Nanobody design against a bacterial MIP18 family-like domain-containing protein

The target is a bacterial MIP18 family-like domain-containing protein, possibly a single domain of it: MKMNKQEIAQFELNTLELLKNVMDPEIEINIVDLGLIYELYYDGDKKINVVMTFSTPSCPLGDTIKTNIQETIKQKYPNFTIDIDVVFHPQWNTAMVSEEGKRILGL

The starting binder is a nanobody, numbered sequentially along the chain: EVQLVESGGGLVQPGGSLRLSCAASGFIIILRPMYWVRQAPGKGLEWVSEIINSGGSTKYADSVEGRFTISRDNAKNTLYLQMNSLRPEDTAVYYCAKSNYGYDPDDDDFYSRGQGTLVTVSS

Modelled complex:
């Protein structure tokens, strides 16, 4: 399937919305509203790259979050390759939480 | 069609202020970090500032820190640069930019940028 840049951008936005189904294991807020997703790229074929962080560098449930991202995307797009790059710069902080996330958290 | 359109440049005296805007179309800025870069006459591109997708982290070149402020309005798909205490060495064409996938920050193709807006700081 041939996709133009507008279709690629829409797919990337749809994928970001899909990741709202991935929850932080310790609180009832999704990783997108928590501000953990820094970048998302789609190659126009079957590859997605996600650049993300955790609230702490030694998050003990980091592998669980990455697995849930993989499973959530692959449930809709089963033959895709999803590369997840975990970064710690910039360091996550509460200013990264979305307005909806702030509402949920009482901030 | 990805487009970045810079505006707000002009002629200003040393010590003055300008506010640059960048309207993005054909992509959604909340999906990635955004940048201001500049090119002085006869020079290469110089990174000026960056802001992550949420706006919760910003960085500045040493030469502009304390004087320039980057911001974004994700609802308007727009990036801003507030420039205060301008100096003659700030004279340059200023570009709004997004990074390209497959990062090499030393590569000129690292950024996709608009046509730029000229800032001239002169008595």
């Amino acid at each position: 399937m041939k996709m133009n840049k507008q279709e690629i951008a829409q797919f990337e936005l749809n994928t970001l919305e899909l990741l709202k189904n991935v929850m932080d294991p310790e609180i009832e807020i999704n990783i997108v509203d928590l501000g953990l997703i820094y970048e998302l790229y789609y190659d126009g074929d079957k590859k997605i790259n996600v650049v993300m962080t955790f609230s702490t560098p030694s998050c003990p449930l980091g592998d669980t979050i990455k697995t849930n991202i993989q499973e959530t995307i692959k449930q809709k797009y089963p033959n895709f390759t999803i590369d997840i790059d975990v970064v710690f710069h910039p360091q996550w902080n509460t200013a990264m939480v979305s307005e909806e996330g702030k509402r949920i958290l009482g901030l | 069609e990805v487009q970045l359109v810079e505006s707000g440049g002009g002629l200003v005296q040393p010590g003055g202020s300008l506010r640059l805007s960048c309207a993005a179309s054909g992509f959604i800025i909340i999906l990635r970090p955004m940048y201001w870069v500049r090119q002085a006459p006869g020079k290469g591109l110089e990174w000026v500032s960056e802001i992550i997708n949420s706006g919760g982290s910003t960085k500045y070149a040493d030469s502009v820190e304390g004087r320039f402020t980057i911001s974004r309005d994700n609802a308007k798909n727009t990036l801003y640069l507030q420039m205060n205490s301008l100096r003659p060495e700030d004279t340059a064409v200023y570009y709004c930019a997004k990074s390209n996938y497959g990062y090499d920050p030393d590569d000129d193709d690292f950024y996709s940028r608009g046509q730029g807006t000229l800032v001239t700081v002169s008595s």

All structures and binding effects here are predictions, not measurements, and may be mistaken.

Our model estimates that two binder mutations made together, serine in place of Gly56 in CDR2 and glycine in place of Ser99 in CDR3, diminish binding. Neither the starting design nor this variant can be placed reliably on the target, so there are no contacts to explain the loss. Glycine allows more backbone conformations than serine, so the pair may restrict one loop while loosening the other. The starting design remains the incumbent, meaning the best design so far and the base for the next variant.

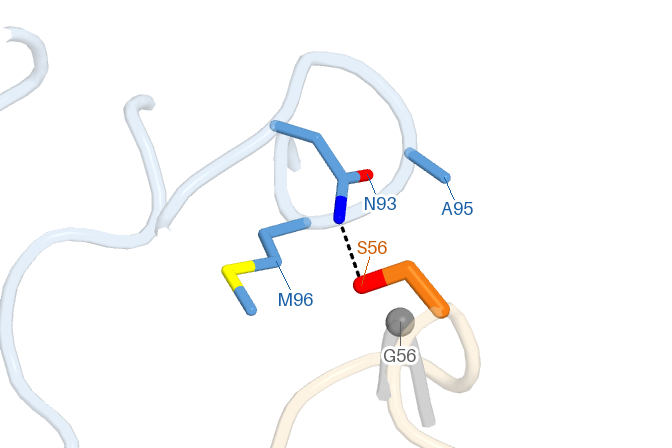
Serine in place of Gly56, with the old residue in gray, the new side chain in orange and target residues Asn93, Ala95 and Met96 in blue. Only one of the repeated predictions is pictured each time, with dashes for its possible hydrogen bonds; some don't hold up in repeat predictions, and the text doesn't count them.

After a single mutation, glycine in place of Ser99, the binder is predicted to bind more loosely. This CDR3 change, which removes a small hydroxyl-bearing side chain, is therefore unfavorable even with Gly56 intact. The binding geometry is again too uncertain to show why, and Ser99 stays.

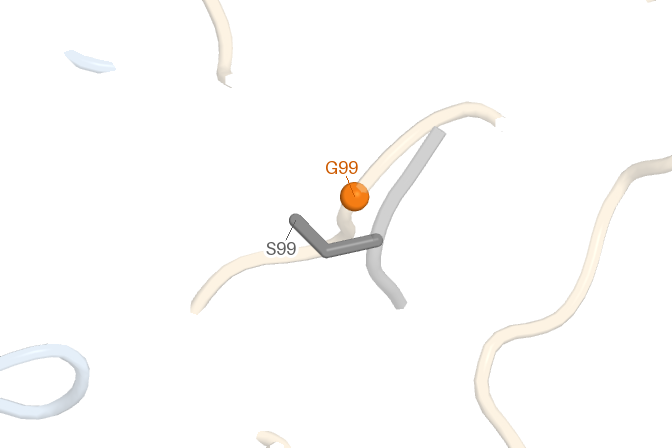
Glycine in place of Ser99, with the old binder overlaid on the new pose and no target residue near enough to draw.

With threonine in place of both Ser54 and Gly56, the binder is expected to bind the target worse. Threonine branches close to the backbone, and two so near each other may limit the shapes CDR2 can take. There is no dependable structure to check that idea against, and neither mutation is kept.

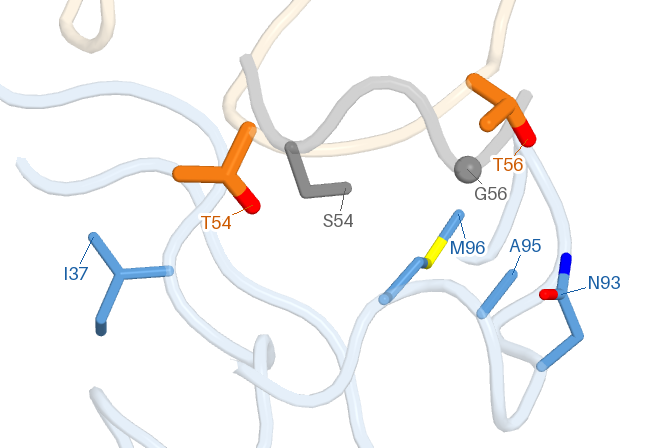
Threonine in place of Ser54 and Gly56, shown with target residues Ile37, Asn93, Ala95 and Met96.

Our model estimates that tyrosine in place of Phe27 and leucine in place of Pro33, both in CDR1, weaken binding. The first adds a hydroxyl to an aromatic ring, and the second trades a rigid residue for a larger, more flexible one. The variant has no settled position on the target, so the cause is unclear. The incumbent stands.

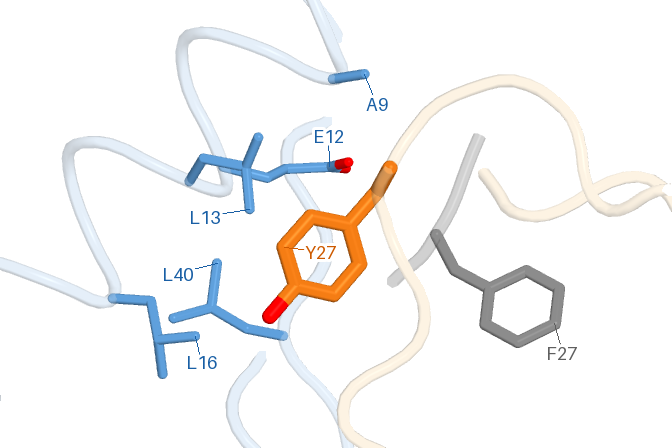
Tyrosine in place of Phe27, with the old binder overlaid on the new pose near target residues Ala9, Glu12, Leu13, Leu16 and Leu40.

After tyrosine is put in place of Arg32 in CDR1, the predicted binding is looser. A long, positively charged side chain gives way to a neutral ring that cannot form a salt bridge. Whether the charge matters here cannot be read from two uncertain complexes. Arg32 is retained.

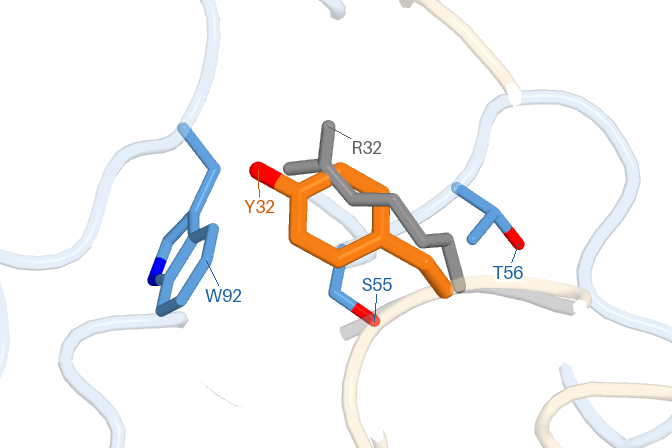
Tyrosine in place of Arg32, with the old binder overlaid on the new pose near target residues Ser55, Thr56 and Trp92.

With tryptophan in place of Asn53 in CDR2, the binder is modelled as binding less well. The mutation replaces a compact amide, able both to donate and to accept hydrogen bonds, with the bulkiest side chain available. No trustworthy contacts emerge to explain the result, and the starting design is still the incumbent.

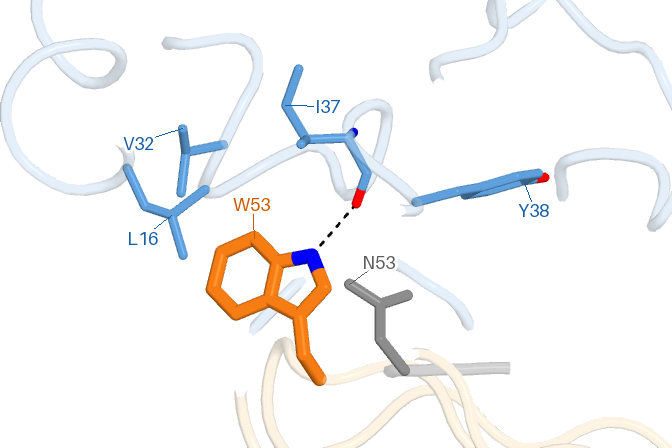
Tryptophan in place of Asn53, shown with target residues Leu16, Val32, Ile37 and Tyr38.

Our model estimates that phenylalanine in place of Ile28 in CDR1 greatly boosts binding. Where the isoleucine design had no reliable placement, this variant settles on the target, with Phe28 resting against the target's Ala9 and Leu13. These lie about one turn apart on a helix and offer a nonpolar patch. Both side chains are hydrophobic, so the gain probably comes from shape and reach: a broad ring may lie over the small alanine and meet the leucine better than a branched chain can. This variant becomes the incumbent.

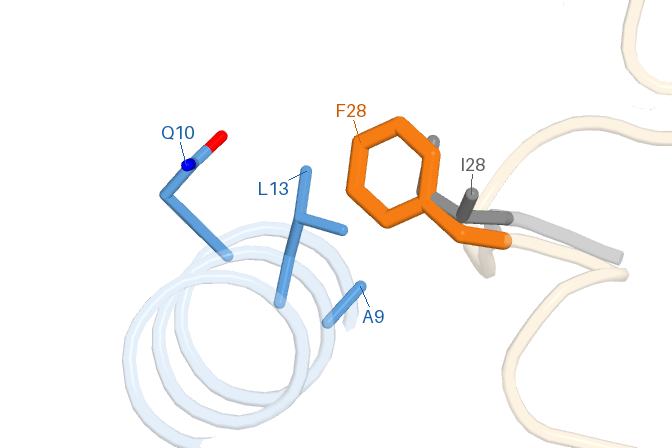
Phenylalanine in place of Ile28, shown with target residues Ala9, Gln10 and Leu13.

After glutamine is put in place of Gly26 and asparagine in place of Ser54, the binder is predicted to bind tighter. In CDR1, Gln26 only grazes target Lys5, Gln6 and Ala9, as the glycine did. In CDR2, Asn54 keeps the serine's contact with target Met96 and adds a hydrogen bond to the backbone of target Gly35. Elsewhere, binder Tyr101 loses a hydrogen bond to target Asp85. The longer reach of the asparagine is a plausible source of the gain, though neither mutation is tested alone. Both are carried forward.

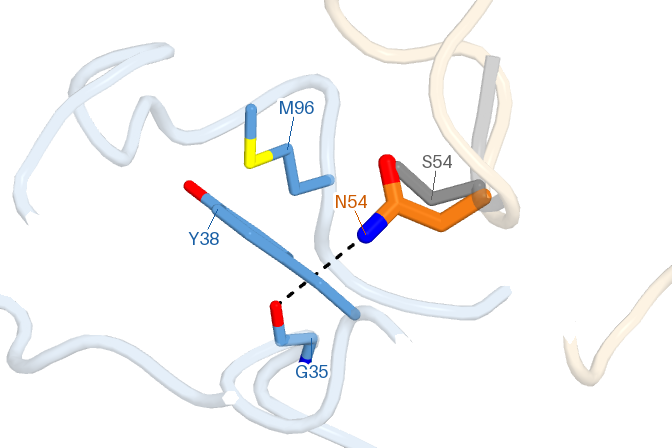
Asparagine in place of Ser54, shown with target residues Gly35, Tyr38 and Met96.

With histidine in place of Pro33 and threonine in place of Gly56, the binder is expected to bind far worse. Pro33 lay against target Glu39, whereas His33 meets target Pro90. The backbone hydrogen bond from Gly56 to target Asn93 disappears, and Thr56 instead touches target Ala95 and Met96, bonding to the Ala95 backbone.

Other binder residues change partners too. Ile52 moves from target Tyr38 to Met96, Asn54 bonds to the target backbone at Met96 instead of Gly35, and Ser99 gains a bond to target Glu39. CDR2 appears to have shifted, and the new contacts do not seem to compensate. Both mutations are dropped.

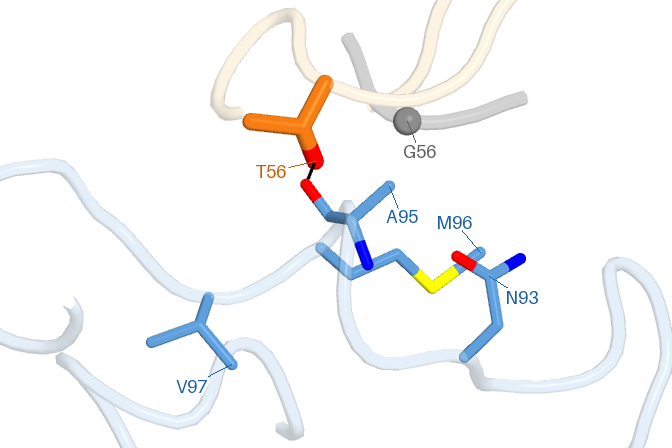
Threonine in place of Gly56, shown with target residues Asn93, Ala95, Met96 and Val97.

Our model estimates that alanine in place of Gly56 and phenylalanine in place of Tyr101 diminish binding. In CDR3, Phe101 still lies against target Tyr41 and Asn49 but lacks the hydroxyl to bond with Asn49. Ala56 gives up the bond to target Asn93 and touches Ala95 and Met96. Once more, binder Ile52 and Asn54 leave target Tyr38 and Gly35 for Met96. The repeated shift suggests that even a methyl group at position 56 displaces CDR2, although its share of the loss is not isolated. The incumbent is unchanged.

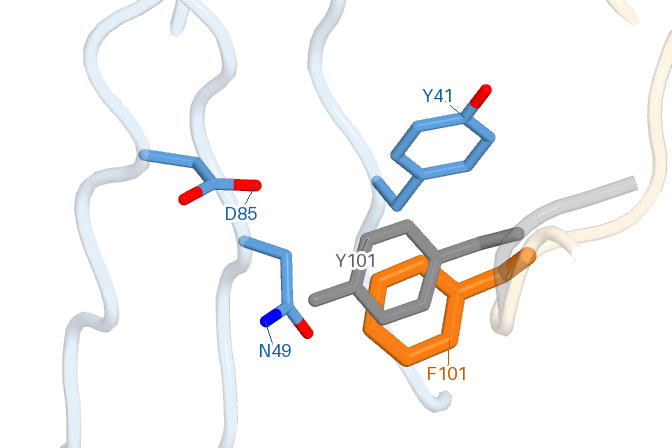
Phenylalanine in place of Tyr101, shown with target residues Tyr41, Asn49 and Asp85.

After tyrosine is put in place of Asn54, the computed binding is much looser. The ring reaches target Ser98, abandoning the hydrogen bond to Gly35 and the contact with Met96. Binder Asn53 also loses its bonds to the target backbone at Ile37 and Tyr38, and binder Ser99 loses its bond to target Tyr41, although Tyr101 regains target Asp85. Tyrosine is probably too large to let CDR2 sit close against the target's main chain. Asn54 stays.

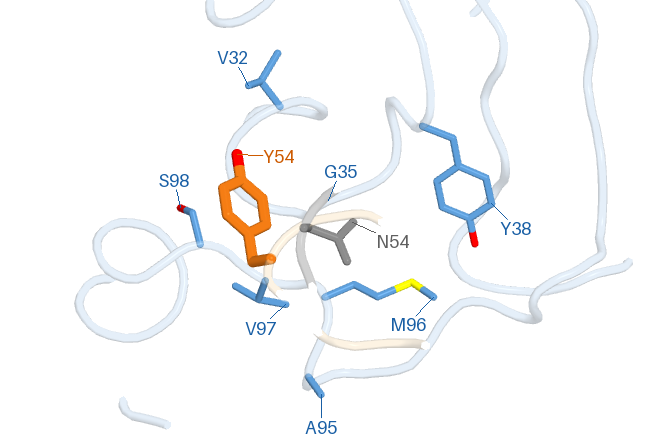
Tyrosine in place of Asn54, shown with target residues including Gly35, Tyr38, Met96 and Ser98.

With glycine in place of Gln26 and aspartate in place of Gly56, the binder is predicted to bind the target much worse. In the incumbent, Gln26 just brushes the target helix and the Gly56 backbone bonds to target Asn93. The variant cannot be positioned with confidence, so its contacts are unknown. An earlier incumbent had a defined interface with Gly26, which makes the added size and charge at position 56 the likelier cause. Neither mutation is kept.

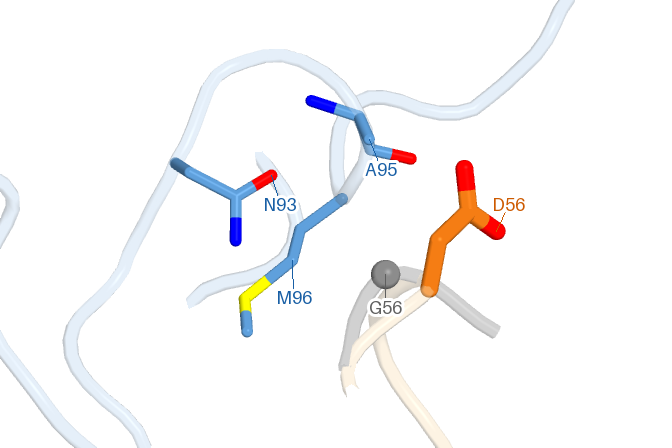
Aspartate in place of Gly56, overlaid on the earlier design's pose with target residues Asn93, Ala95 and Met96.

Our model estimates that tyrosine in place of Pro33 and aspartate in place of Asn53 sharply reduce binding. In the incumbent, Pro33 contacts target Glu39, while Asn53 lies against target Tyr38 and bonds to the backbone of Ile37 and Tyr38. The variant gives no reliable complex to compare. A charged aspartate side chain cannot donate hydrogen bonds as asparagine does, and tyrosine needs far more room than proline, so either could be responsible. The incumbent stands.

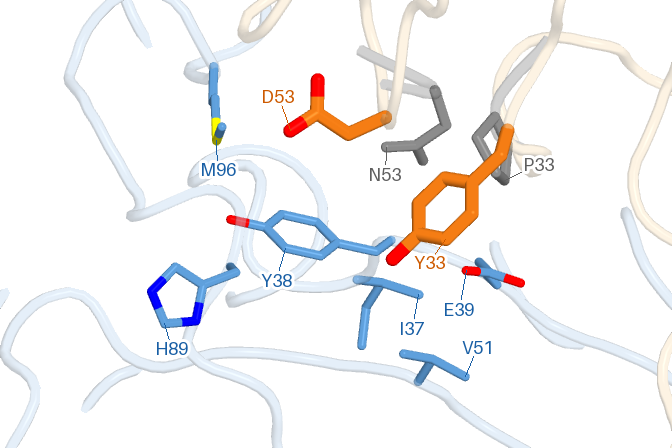
Tyrosine in place of Pro33 and aspartate in place of Asn53, overlaid on the earlier design's pose with target residues including Ile37, Tyr38 and Glu39.

After threonine is put in place of Gln26 and lysine in place of Asn53, the binder is expected to bind far more loosely. Thr26 makes the same glancing contact with target Lys5, Gln6 and Ala9. Lys53 touches target Ile37 but loses the asparagine's bonds to the target backbone and its contact with Tyr38. This points to position 53, where a long, charged chain seems a poor substitute for a short amide, though an effect of Thr26 is not excluded. Both are discarded.

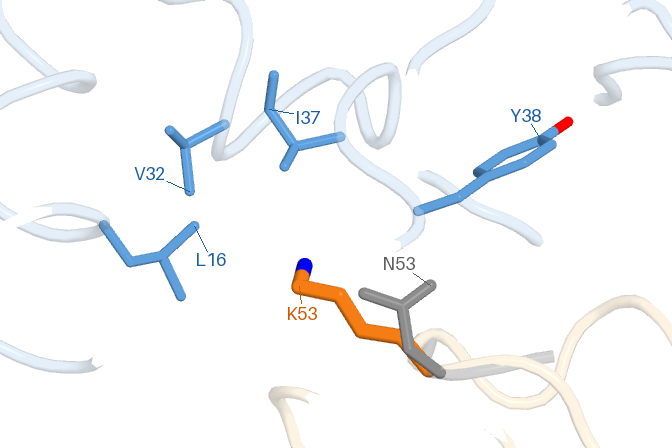
Lysine in place of Asn53, shown with target residues Leu16, Val32, Ile37 and Tyr38.

With tyrosine in place of Ser57 and proline in place of Ser99, the binder is modelled as binding the target better. In CDR2, Ser57 touched only target Pro90, while Tyr57 lies against both His89 and Pro90 and hydrogen-bonds to His89. In CDR3, Pro99 gives up the serine's bond to target Tyr41 and only skims Glu39 and Tyr41. An aromatic face suits the rings of histidine and proline and may outweigh that lost bond, but Pro99 could also help by stiffening its loop. Both mutations pass into the new incumbent.

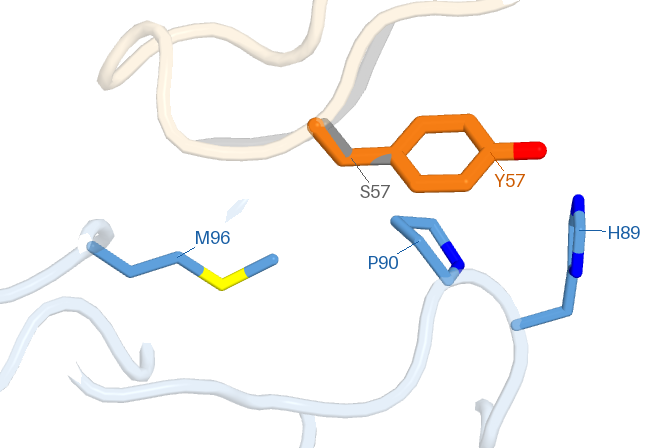
Tyrosine in place of Ser57, shown with target residues His89, Pro90 and Met96.

Our model estimates that glycine in place of Arg32 and leucine in place of Ile52 lower binding. Arg32 formed a salt bridge with target Glu12, bonded to the backbone of Leu40 and rested on Tyr41, linking the target's helix and strand. Gly32 does none of this and makes only faint contact with target Tyr38 and Glu39. In CDR2, Leu52 keeps the isoleucine's contacts with target Tyr38 and Pro90 and adds Met96. Losing the arginine is the more evident explanation, though it is not isolated. The incumbent stays.

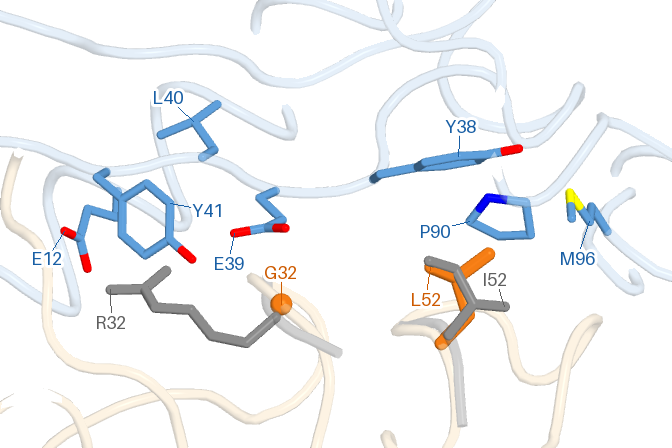
Glycine in place of Arg32 and leucine in place of Ile52, shown with target residues including Glu12, Tyr38, Leu40, Tyr41 and Pro90.

After phenylalanine is put in place of Leu31 and valine in place of Tyr101, the predicted binding is far looser. In the incumbent's CDR1, Leu31 nestles against target Glu12 and Leu16 while its backbone pairs with that of Leu40. Tyr101 rests on target Tyr41 and Asn49 and, in this incumbent, bonds to both Asn49 and Asp85. The variant has no dependable placement. A ring at position 31 might pry the paired backbones apart, but that remains conjecture. Neither mutation is adopted.

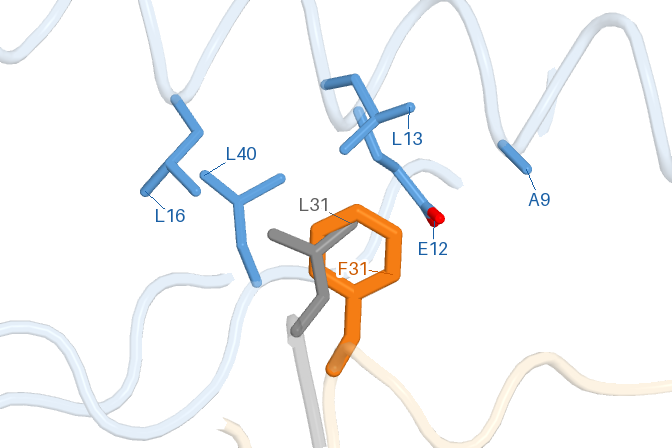
Phenylalanine in place of Leu31, shown with target residues Ala9, Glu12, Leu13, Leu16 and Leu40.

With serine in place of Tyr101, the binder is expected to bind the target about the same. Ser101 still touches target Tyr41 but loses the interactions with Asn49 and Asp85. Meanwhile, binder Tyr103 gains contacts with target Tyr41, Tyr42 and Asp43. Either this neighboring ring compensates, or the hydrogen bonds of Tyr101 contribute little. With no clear gain, the incumbent keeps its tyrosine.

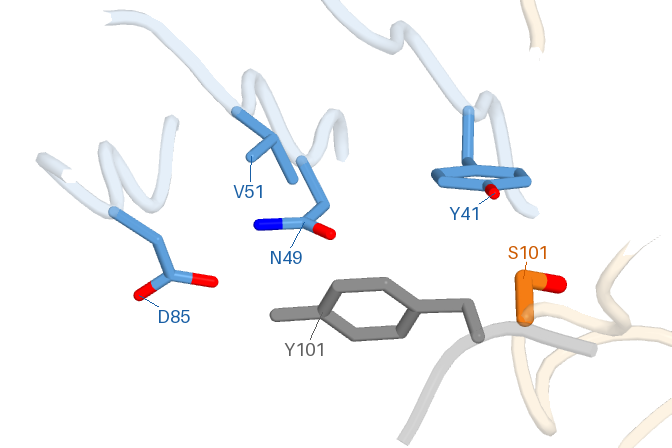
Serine in place of Tyr101, shown with target residues Tyr41, Asn49, Val51 and Asp85.

The best design overall carries glutamine in place of Gly26, phenylalanine in place of Ile28, asparagine in place of Ser54, tyrosine in place of Ser57 and proline in place of Ser99. It is predicted to bind far better than the start, with a confidently modelled interface.

Its sequence is: EVQLVESGGGLVQPGGSLRLSCAASQFFIILRPMYWVRQAPGKGLEWVSEIINNGGYTKYADSVEGRFTISRDNAKNTLYLQMNSLRPEDTAVYYCAKPNYGYDPDDDDFYSRGQGTLVTVSS

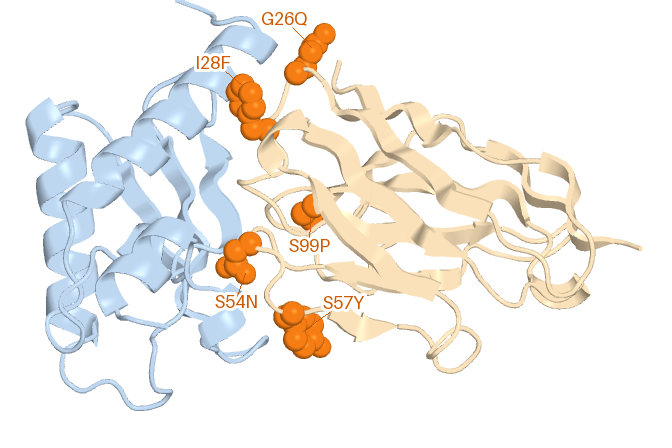
The whole final complex, with the target in pale blue, the binder in pale orange and the side chains that differ from the start as orange spheres.

The predictions favor a binder whose CDR1 covers the target helix with nonpolar side chains. The clearest case is phenylalanine at position 28, against target Ala9 and Leu13, while Ile30 and Leu31 meet target Leu16. Beside them, the favored design pairs the Leu31 backbone with target Leu40, offers the positive charge of Arg32 to target Glu12 and keeps a compact proline at position 33.

In CDR2, the predictions favor short amides at positions 53 and 54 to bond with the target backbone at Gly35, Ile37 and Tyr38. These go with an aliphatic side chain at 52, glycine at 56 beside target Asn93, and tyrosine at 57 against target His89 and Pro90, though that tyrosine is tested only alongside Pro99. Position 26 appears peripheral, and position 101 tolerates serine despite its tyrosine's hydrogen bonds.

The firmest thing to avoid at this interface is a bulky ring at binder position 54. Paired mutations also argue against any side chain at 56, a charge at 53, larger residues at 31 or 33, and removal of the arginine at 32.